Substitutions in a nanobody designed against ACP phosphodiesterase

The nanobody covers a patch near the C-terminus of ACP phosphodiesterase from Actinomycetes, made up of one face of a helix, a neighbouring strand and the loops around them. All structures and outcomes described here are computed predictions, and none has been measured in the laboratory.

Target sequence: MTYKVAYIIGSLSSTSVNRKLVGAMIADAPQDLEFVEANFSQFPLYSPDLEADYPQVATEFKTILEEADAVLIASPEYDRSIPGGLKNAIDWMGRPWGSNPIGGKPLYVVGASVGSVGAALGQAAVRQTLSFFNPLNMTQPEMFLQANADSFGEDGRFVDAGTQAFVKSAVEAFAEFIRRHA

Starting nanobody: QVQLQESGGGLVQAGGSLRLSCAASGRTSSIRVVGWFRQAPGKEREFVAAIILSLDFPYDADSVKGRFAISRDNAKNTVYLQMNSLKPEDTAVYYCAAQLAITSLSGAESYDYWGQGTQVTVSS

Here is the predicted structure of the unmutated complex.
């Protein structure tokens, strides 16, 4: 049985450590998980005025989430909180009224930053915001990693074998959480 | 500010066991990872084991896997290194270290605070 995991990278930066974090998670993920990115880089800023001509990119994003068995979000922390672009994507996710592509689905929020607290407050804001959609939040293990570009090798894994072992154990826990709730 | 104090070192015969302790004091609530490193004369400091405290997640270097075990005492600010099946090659000064982040479990440069070290000598 194969489970589809939609993943969202909260940073739009081309050098995003959170994109690299998801890469490291995928590299050692169980083979019964298939990953697909739900990308929000082309979203217009949300306005109710735009709902009458609903953006194709927002429809595509929501379809990926609707078709997924689970959602993985790797978020940076901008200004002690949720990144603006990610919040905007969540604004679109809940529209039109009644839209809920993640309700009842396993959700895992992780993150990395160059700062020592590993984007913990950004992740907390993401979890708080998404509680509106009633997902099944996997709360442990928390993943608050300090990382930069040099933390990752050419194969996409963390260069530090201990850090990669932790990341592997976390994605294995997420796979088990998905299997239990699928 | 964090202070670390190792204890439990000494002289032991090959095949024997020792348990090292690392007692932390000061701002201990900031500590995310505790690690053990060792340094033999004329050699560079070598990673031995680490534990992510909040998750009780241990990780051991390949050179000691199956022989050494890192653990913590939840009631105290103390981390242990149980060393079994000791070999003369394990002779070194053992250092406890702490990180205020989860950066690199095995990289010494990622550890913010260091103890003074405790000597372990394994005789043949």
């Amino acid at each position: 049985m194969t489970y589809k995991v939609a993943y969202i990278i909260g940073s739009l930066s081309s050098t995003s450590v959170n994109r690299k974090l998801v890469g490291a998670m995928i590299a050692d993920a169980p083979q019964d998980l298939e990953f697909v990115e739900a990308n929000f880089s082309q979203f217009p800023l949300y306005s109710p005025d735009l709902e009458a001509d609903y953006p194709q990119v927002a429809t595509e994003f929501k379809t990926i989430l609707e078709e997924a068995d689970a959602v993985l979000i790797a978020s940076p922390e901008y200004d002690r909180s949720i990144p603006g672009g990610l919040k905007n994507a969540i604004d679109w996710m809940g529209r039109p009224w009644g839209s809920n592509p993640i309700g009842g689905k396993p959700l895992y929020v992780v993150g990395a930053s160059v700062g020592s607290v590993g984007a913990a407050l950004g992740q907390a804001a993401v979890r708080q915001t998404l509680s509106f959609f009633n997902p099944l939040n996997m709360t442990q293990p928390e993943m608050f990693l300090q990382a930069n570009a040099d933390s990752f090798g050419e194969d996409g894994r963390f260069v530090d074998a201990g850090t990669q072992a932790f990341v592997k154990s976390a994605v294995e826990a997420f796979a088990e959480f998905i299997r239990r709730h699928a | 500010q964090v202070q670390l104090q190792e204890s439990g070192g000494g002289l032991v015969q090959a095949g024997g066991s020792l348990r090292l302790s690392c007692a932390a004091s000061g701002r201990t609530s900031s500590i995310r990872v505790v690690g053990w490193f060792r340094q033999a004369p004329g050699k560079e400091r070598e990673f031995v084991a680490a534990i992510i405290l909040s998750l009780d997640f241990p990780y051991d270097a390949d050179s000691v896997k199956g022989r050494f075990a890192i653990s913590r005492d939840n009631a105290k600010n103390t981390v242990y290194l149980q060393m079994n099946s000791l070999k003369p090659e394990d002779t070194a000064v053992y250092y406890c270290a702490a990180q205020l982040a989860i950066t690199s479990l095995s990289g010494a440069e990622s550890y913010d605070y260091w103890g003074q070290g405790t000597q372990v000598t394994v005789s043949s």

Numbering runs sequentially along each chain and follows no antibody convention. In the starting model, the nanobody's CDR2 (Ile52, Leu55, Phe57 and Tyr59) lies against the target helix at Ala161, Gly162, Ala165 and Phe166, and reaches Pro141 in a loop. Its CDR3, from Ala101 to Ser106, meets the target's Ser116, the strand residues Leu145 and Gln146, and Asp160, Gly162 and Thr163 around the start of the helix. Every substitution is in the nanobody, and each variant is compared with the working design, the best one up to that point.

(1) G107P lowers predicted affinity. Gly107, in CDR3, only grazes the target's Asp160, and with proline in its place the model finds no reliable binding arrangement. Proline restricts the backbone where glycine leaves it free, which may disturb the preceding residues that hydrogen-bond to Asp160. Glycine stays.

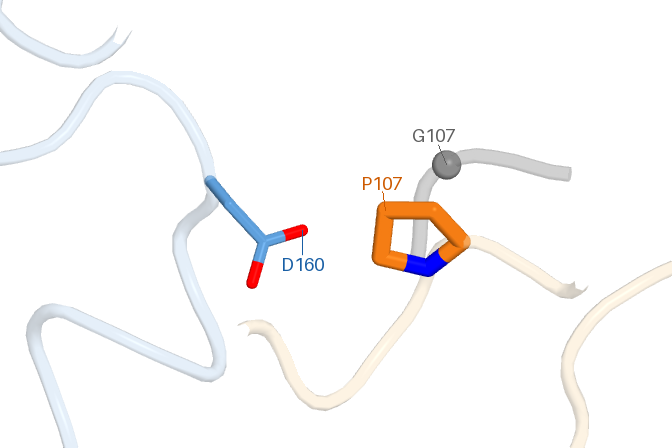
G107P near the target's Asp160, with the old side chain gray, the new one orange and target residues blue, as in all the close-ups. Only one of the repeated predictions is pictured each time, with dashes for its possible hydrogen bonds; the text goes by what most predictions agree on, which may be fewer bonds.

(2) For I52N, the prediction is that binding worsens. Ile52 of CDR2 rests against the target's Phe166, whereas the asparagine variant cannot be placed with confidence. An amide is probably a poor replacement for a hydrocarbon beside this ring, since it would give up water without finding a hydrogen-bonding partner. Isoleucine is retained.

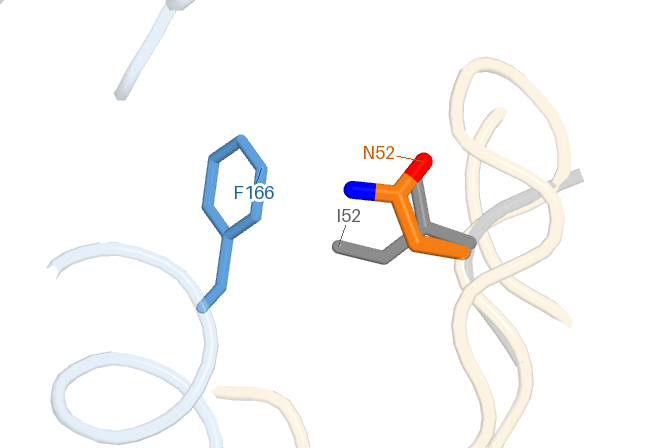
I52N and the target's Phe166, with the variant laid onto the earlier design's pose.

(3) The model indicates that G107K weakens the interface. The marginal contact between glycine and the target's Asp160 gives way to an uncertain complex. Lysine could in principle pair with an aspartate, but no such benefit appears, and the loop may simply lack tolerance for a side chain here. The substitution is dropped.

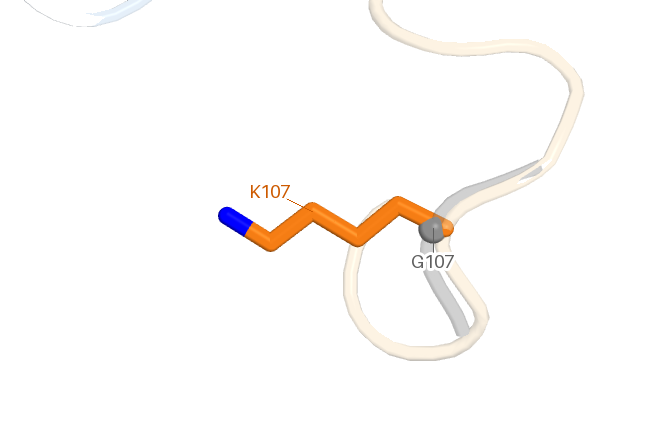
G107K, with no target residue close enough to be drawn.

(4) With F57I/A101Y/S104R/L105W, computed affinity falls. In the working design, Phe57 lies on the target's Ala165 and Phe166, and Ala101 on Ser116 and Gln146. Ser104 and Leu105 both hydrogen-bond to Asp160, with Leu105 also touching Gly162. The variant has no dependable placement. Removing a ring from CDR2 and crowding CDR3 with large side chains are both plausible causes, but no single substitution can be blamed, and none is kept.

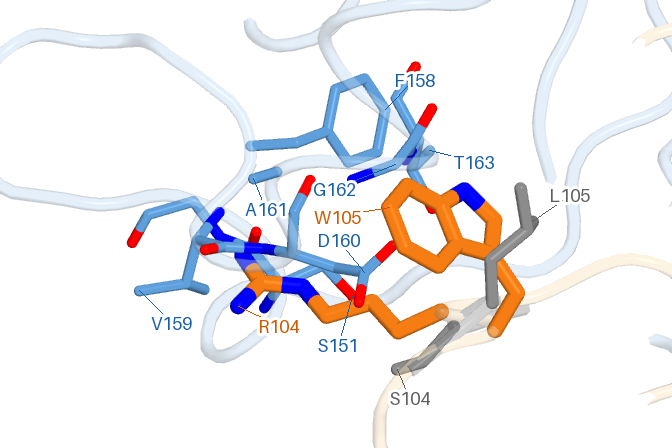
S104R/L105W laid onto the earlier design's pose, among target residues including Phe152, Phe158, Asp160, Gly162 and Thr163.

(5) In the case of F57Y, binding is expected to worsen. Phe57 covers Ala165 and Phe166 on the target helix, and adding a hydroxyl to its ring leaves the model unsure of the complex. This nonpolar surface may offer the hydroxyl neither room nor a partner. Phenylalanine remains.

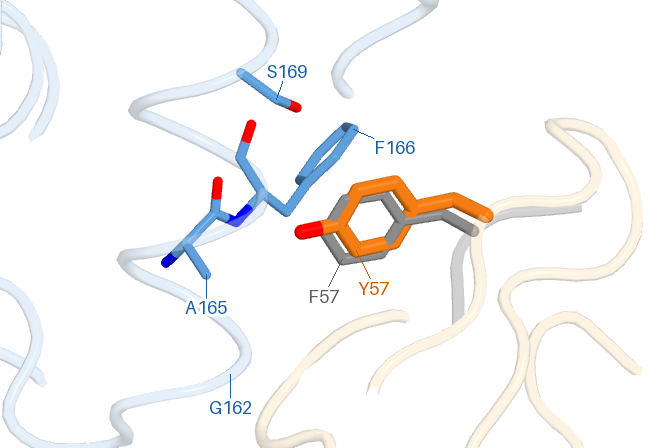
F57Y beside the target's Gly162, Ala165, Phe166 and Ser169.

(6) According to the model, G107E weakens the interface. Glycine's light touch on the target's Asp160 is again replaced by no clear binding arrangement. Charge repulsion could contribute, but lysine and proline also fare worse. The simpler inference is that this position needs the small size or backbone freedom of glycine, which is kept.

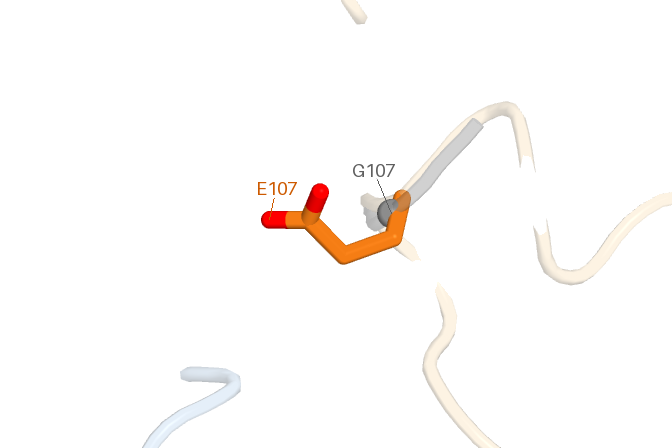
G107E, with no target residue near enough to be shown.

(7) Y59I brings predicted affinity down. The ring of Tyr59, in CDR2, spans the target's Ala161, Gly162 and Ala165, and the isoleucine variant yields no trustworthy complex. These small residues form a shallow stretch of helix, which a flat ring probably covers better than a shorter, branched side chain. Tyrosine stays.

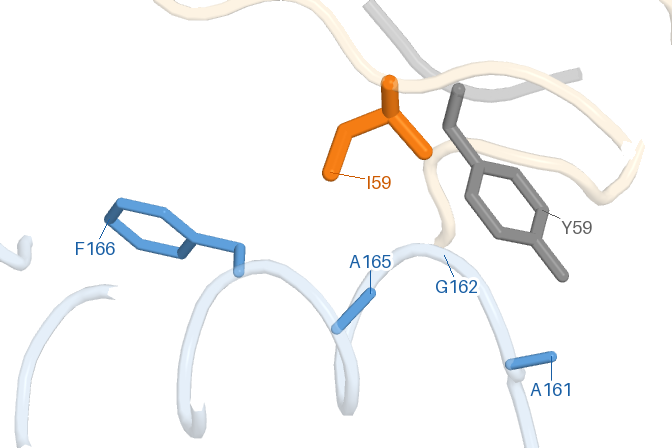
Y59I against the target's Ala161, Gly162, Ala165 and Phe166.

(8) For S106T, the prediction is that binding improves. Ser106, in CDR3, hydrogen-bonds to the target's Asp160 through both backbone and side chain. Threonine preserves this bonding and also packs against the aspartate. Its extra methyl group seems to add close contact while leaving the hydroxyl in position. This variant becomes the working design.

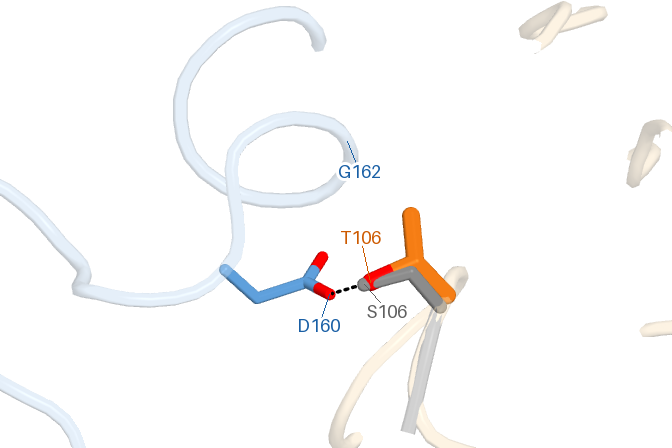
S106T beside the target's Asp160 and Gly162.

(9) The model indicates that T103P weakens the interface. Thr103, in CDR3, makes a hydrogen bond to the target's Gln146 and a backbone hydrogen bond to Thr163, whereas proline merely rests against Gln146. The neighbouring Ile102 also loses its backbone-to-backbone bond with Gln146. Proline has neither a hydroxyl nor a backbone NH, and its ring probably distorts the loop's pairing with the target strand. Threonine is retained.

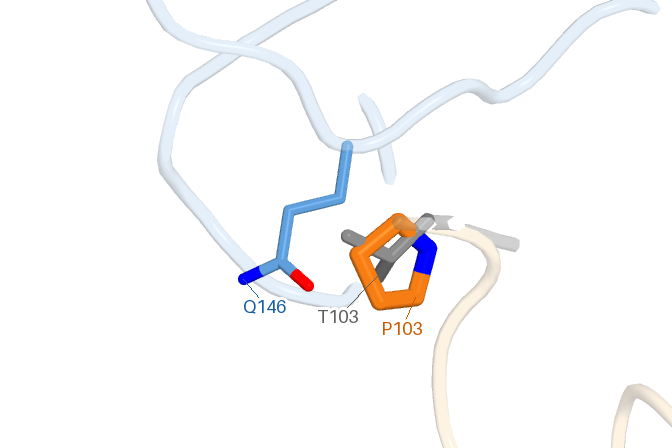
T103P beside the target's Gln146.

(10) Y59F leaves computed affinity about level. Phenylalanine covers the target's Ala161, Gly162 and Ala165 just as tyrosine does, and the nanobody's Phe57 picks up a contact with the target's Ser169. Set beside the isoleucine result, this suggests that the ring matters at position 59 and the hydroxyl is dispensable. With no clear gain, the working design keeps tyrosine.

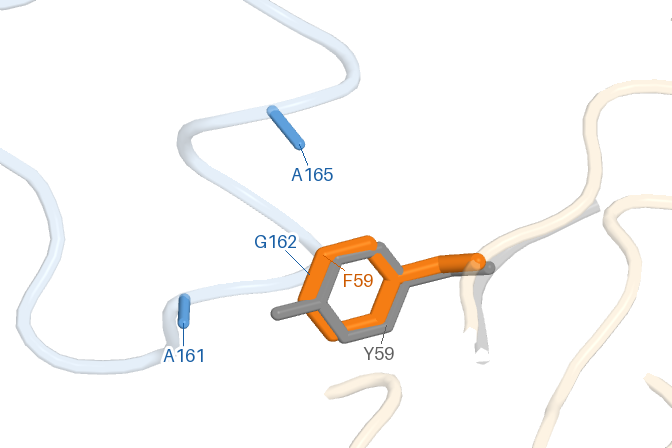
Y59F over the target's Ala161, Gly162 and Ala165.

(11) In the case of L105Y, binding is expected to worsen sharply. Leu105 forms a backbone hydrogen bond with the target's Asp160 and sits against Gly162, but the tyrosine variant cannot be positioned reliably. A long, rigid ring may not fit so close to the helix. The earlier variant containing tryptophan here is consistent with that reading, although it carries other changes. Leucine stays.

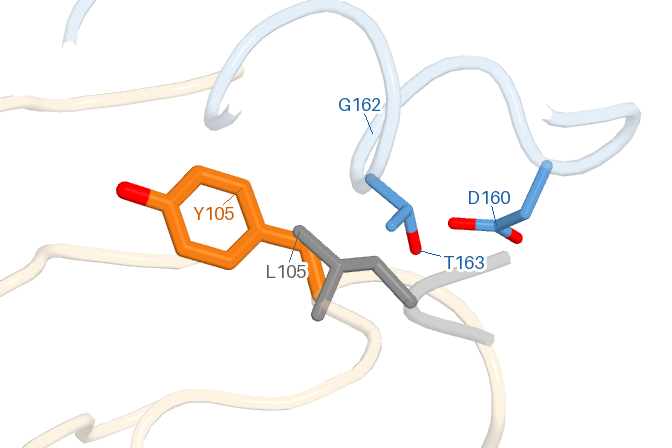
L105Y near the target's Asp160, Gly162 and Thr163.

(12) According to the model, T106N greatly weakens the interface. Thr106 both hydrogen-bonds to the target's Asp160 and packs against it, while asparagine gives no convincing complex. Asparagine can also donate hydrogen bonds, but its polar group lies farther from the backbone. Since serine and threonine both engage Asp160, the position appears to need a hydroxyl on a short side chain. Threonine remains.

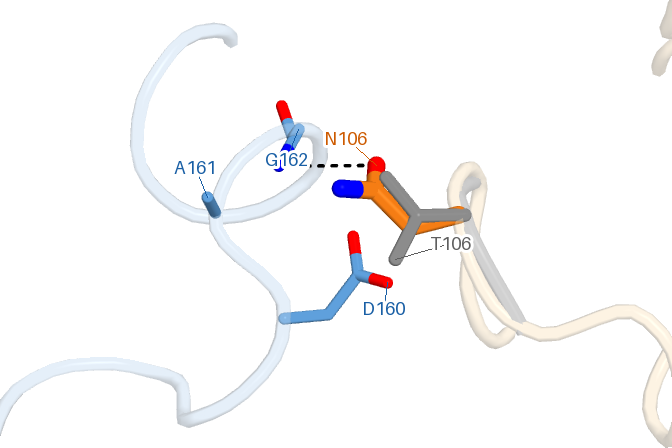
T106N beside the target's Asp160, Ala161 and Gly162.

(13) With Y59V, predicted affinity drops steeply. Tyrosine's coverage of the target's Ala161, Gly162 and Ala165 is replaced by an uncertain arrangement. Valine, like isoleucine, is nonpolar but branched near the backbone, and it probably cannot reach across this surface as tyrosine and phenylalanine do. The substitution is discarded.

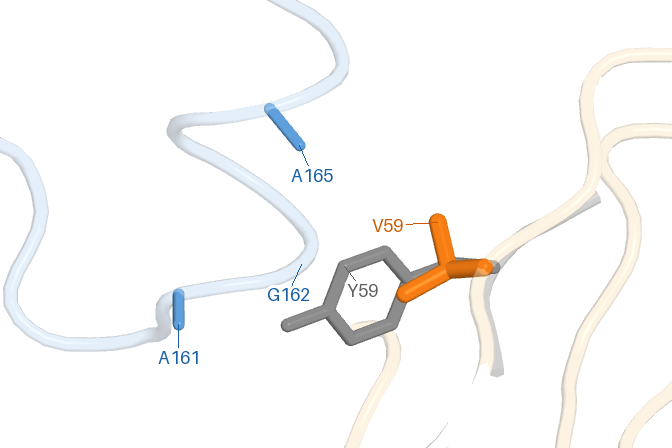
Y59V facing the target's Ala161, Gly162 and Ala165.

(14) For I102Y, the prediction is that binding becomes much worse. Ile102, in CDR3, lies against the target's Leu145 and pairs backbone to backbone with Gln146. With tyrosine, the model no longer settles on a complex. The larger, polar-tipped ring may overfill the space between strand and helix and push the paired backbones apart. Isoleucine is kept.

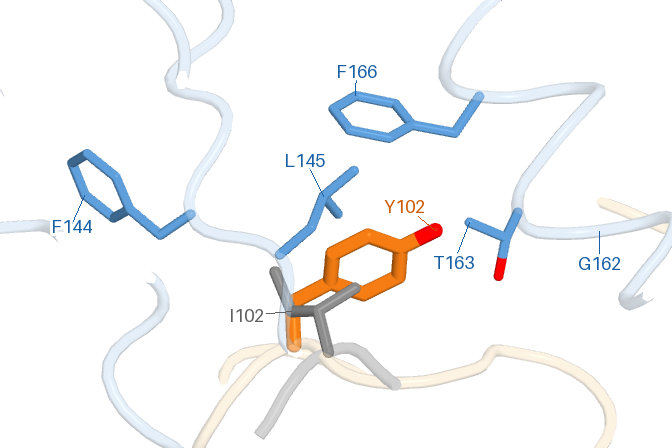
I102Y among the target's Phe144, Leu145, Gly162, Thr163 and Phe166.

(15) The model indicates that L55Y strengthens the interface. Leu55, in CDR2, touches the target's Pro141 and Phe166, and tyrosine does the same, while Phe57 gains contact with the target's Ser169. Aromatic rings often stack well on proline, which may help here. The contacts alone do not explain the gain, however, since the Ser169 contact also appears with Y59F without benefit. L55Y joins S106T in the working design.

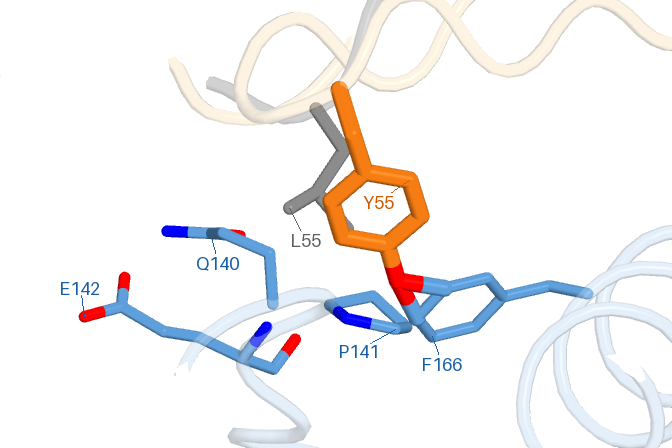
L55Y beside the target's Gln140, Pro141, Glu142 and Phe166.

(16) R32K/P58T/A101S/S104A raises computed affinity. Positions 32 (CDR1) and 58 (CDR2) have no lasting contact with the target before or after. Ser101 keeps alanine's packing against the target's Ser116 and Gln146 and adds a hydrogen bond to Gln146. Ala104 still touches Asp160 but lacks serine's hydrogen bond to it. Elsewhere, Leu105 gains a backbone hydrogen bond with the target's Thr163, and Tyr55 loses contact with Phe166. The new bonds may outweigh these losses, but the gain cannot be assigned to any one substitution. All four are carried forward.

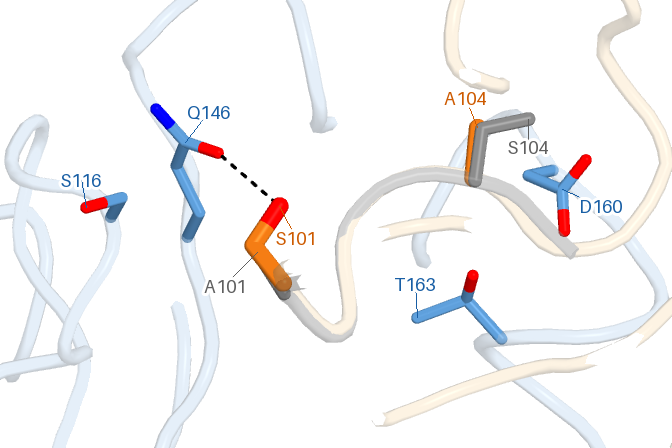
A101S/S104A with the target's Ser116, Gln146, Asp160 and Thr163.

This last variant is the best design overall. It carries R32K/L55Y/P58T/A101S/S104A/S106T, has a confidently modelled interface, and is predicted to bind far better than the starting nanobody.

Final nanobody: QVQLQESGGGLVQAGGSLRLSCAASGRTSSIKVVGWFRQAPGKEREFVAAIILSYDFTYDADSVKGRFAISRDNAKNTVYLQMNSLKPEDTAVYYCAAQLSITALTGAESYDYWGQGTQVTVSS

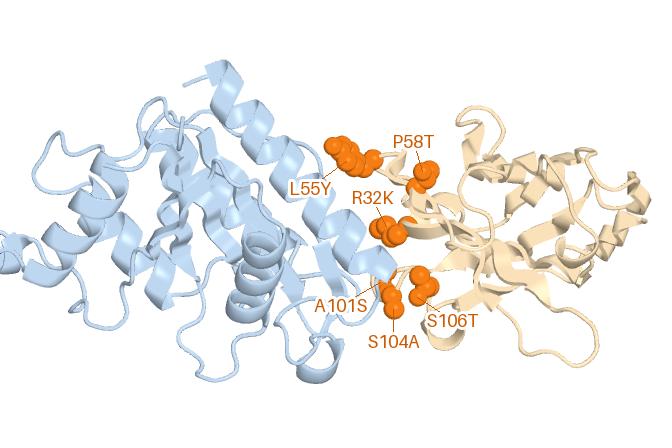
The whole final complex, with the target pale blue, the nanobody pale orange and the side chains that differ from the start as orange spheres.

On the target helix, the predictions favor nonpolar coverage by CDR2: isoleucine at nanobody position 52 against Phe166, phenylalanine at 57 against Ala165, Phe166 and Ser169, and either tyrosine or phenylalanine at 59 over Ala161, Gly162 and Ala165. Tyrosine is preferred to leucine at 55, where it finally rests on the target's Gln140 and Pro141.

In CDR3, they favor compact side chains that preserve hydrogen bonding to the target's Gln146, Asp160 and Thr163. Ile102 and Thr103 hold the loop against the strand, while Leu105 and Thr106 engage Asp160, with threonine preferred to serine at 106. Ser101 and Ala104 are supported only as part of a combined change.

The predictions argue against asparagine at nanobody positions 52 and 106, an added hydroxyl at 57, short branched side chains at 59, tyrosine at 102 or 105, and proline at 103. Position 107 is best left as glycine, even though it scarcely contacts the target.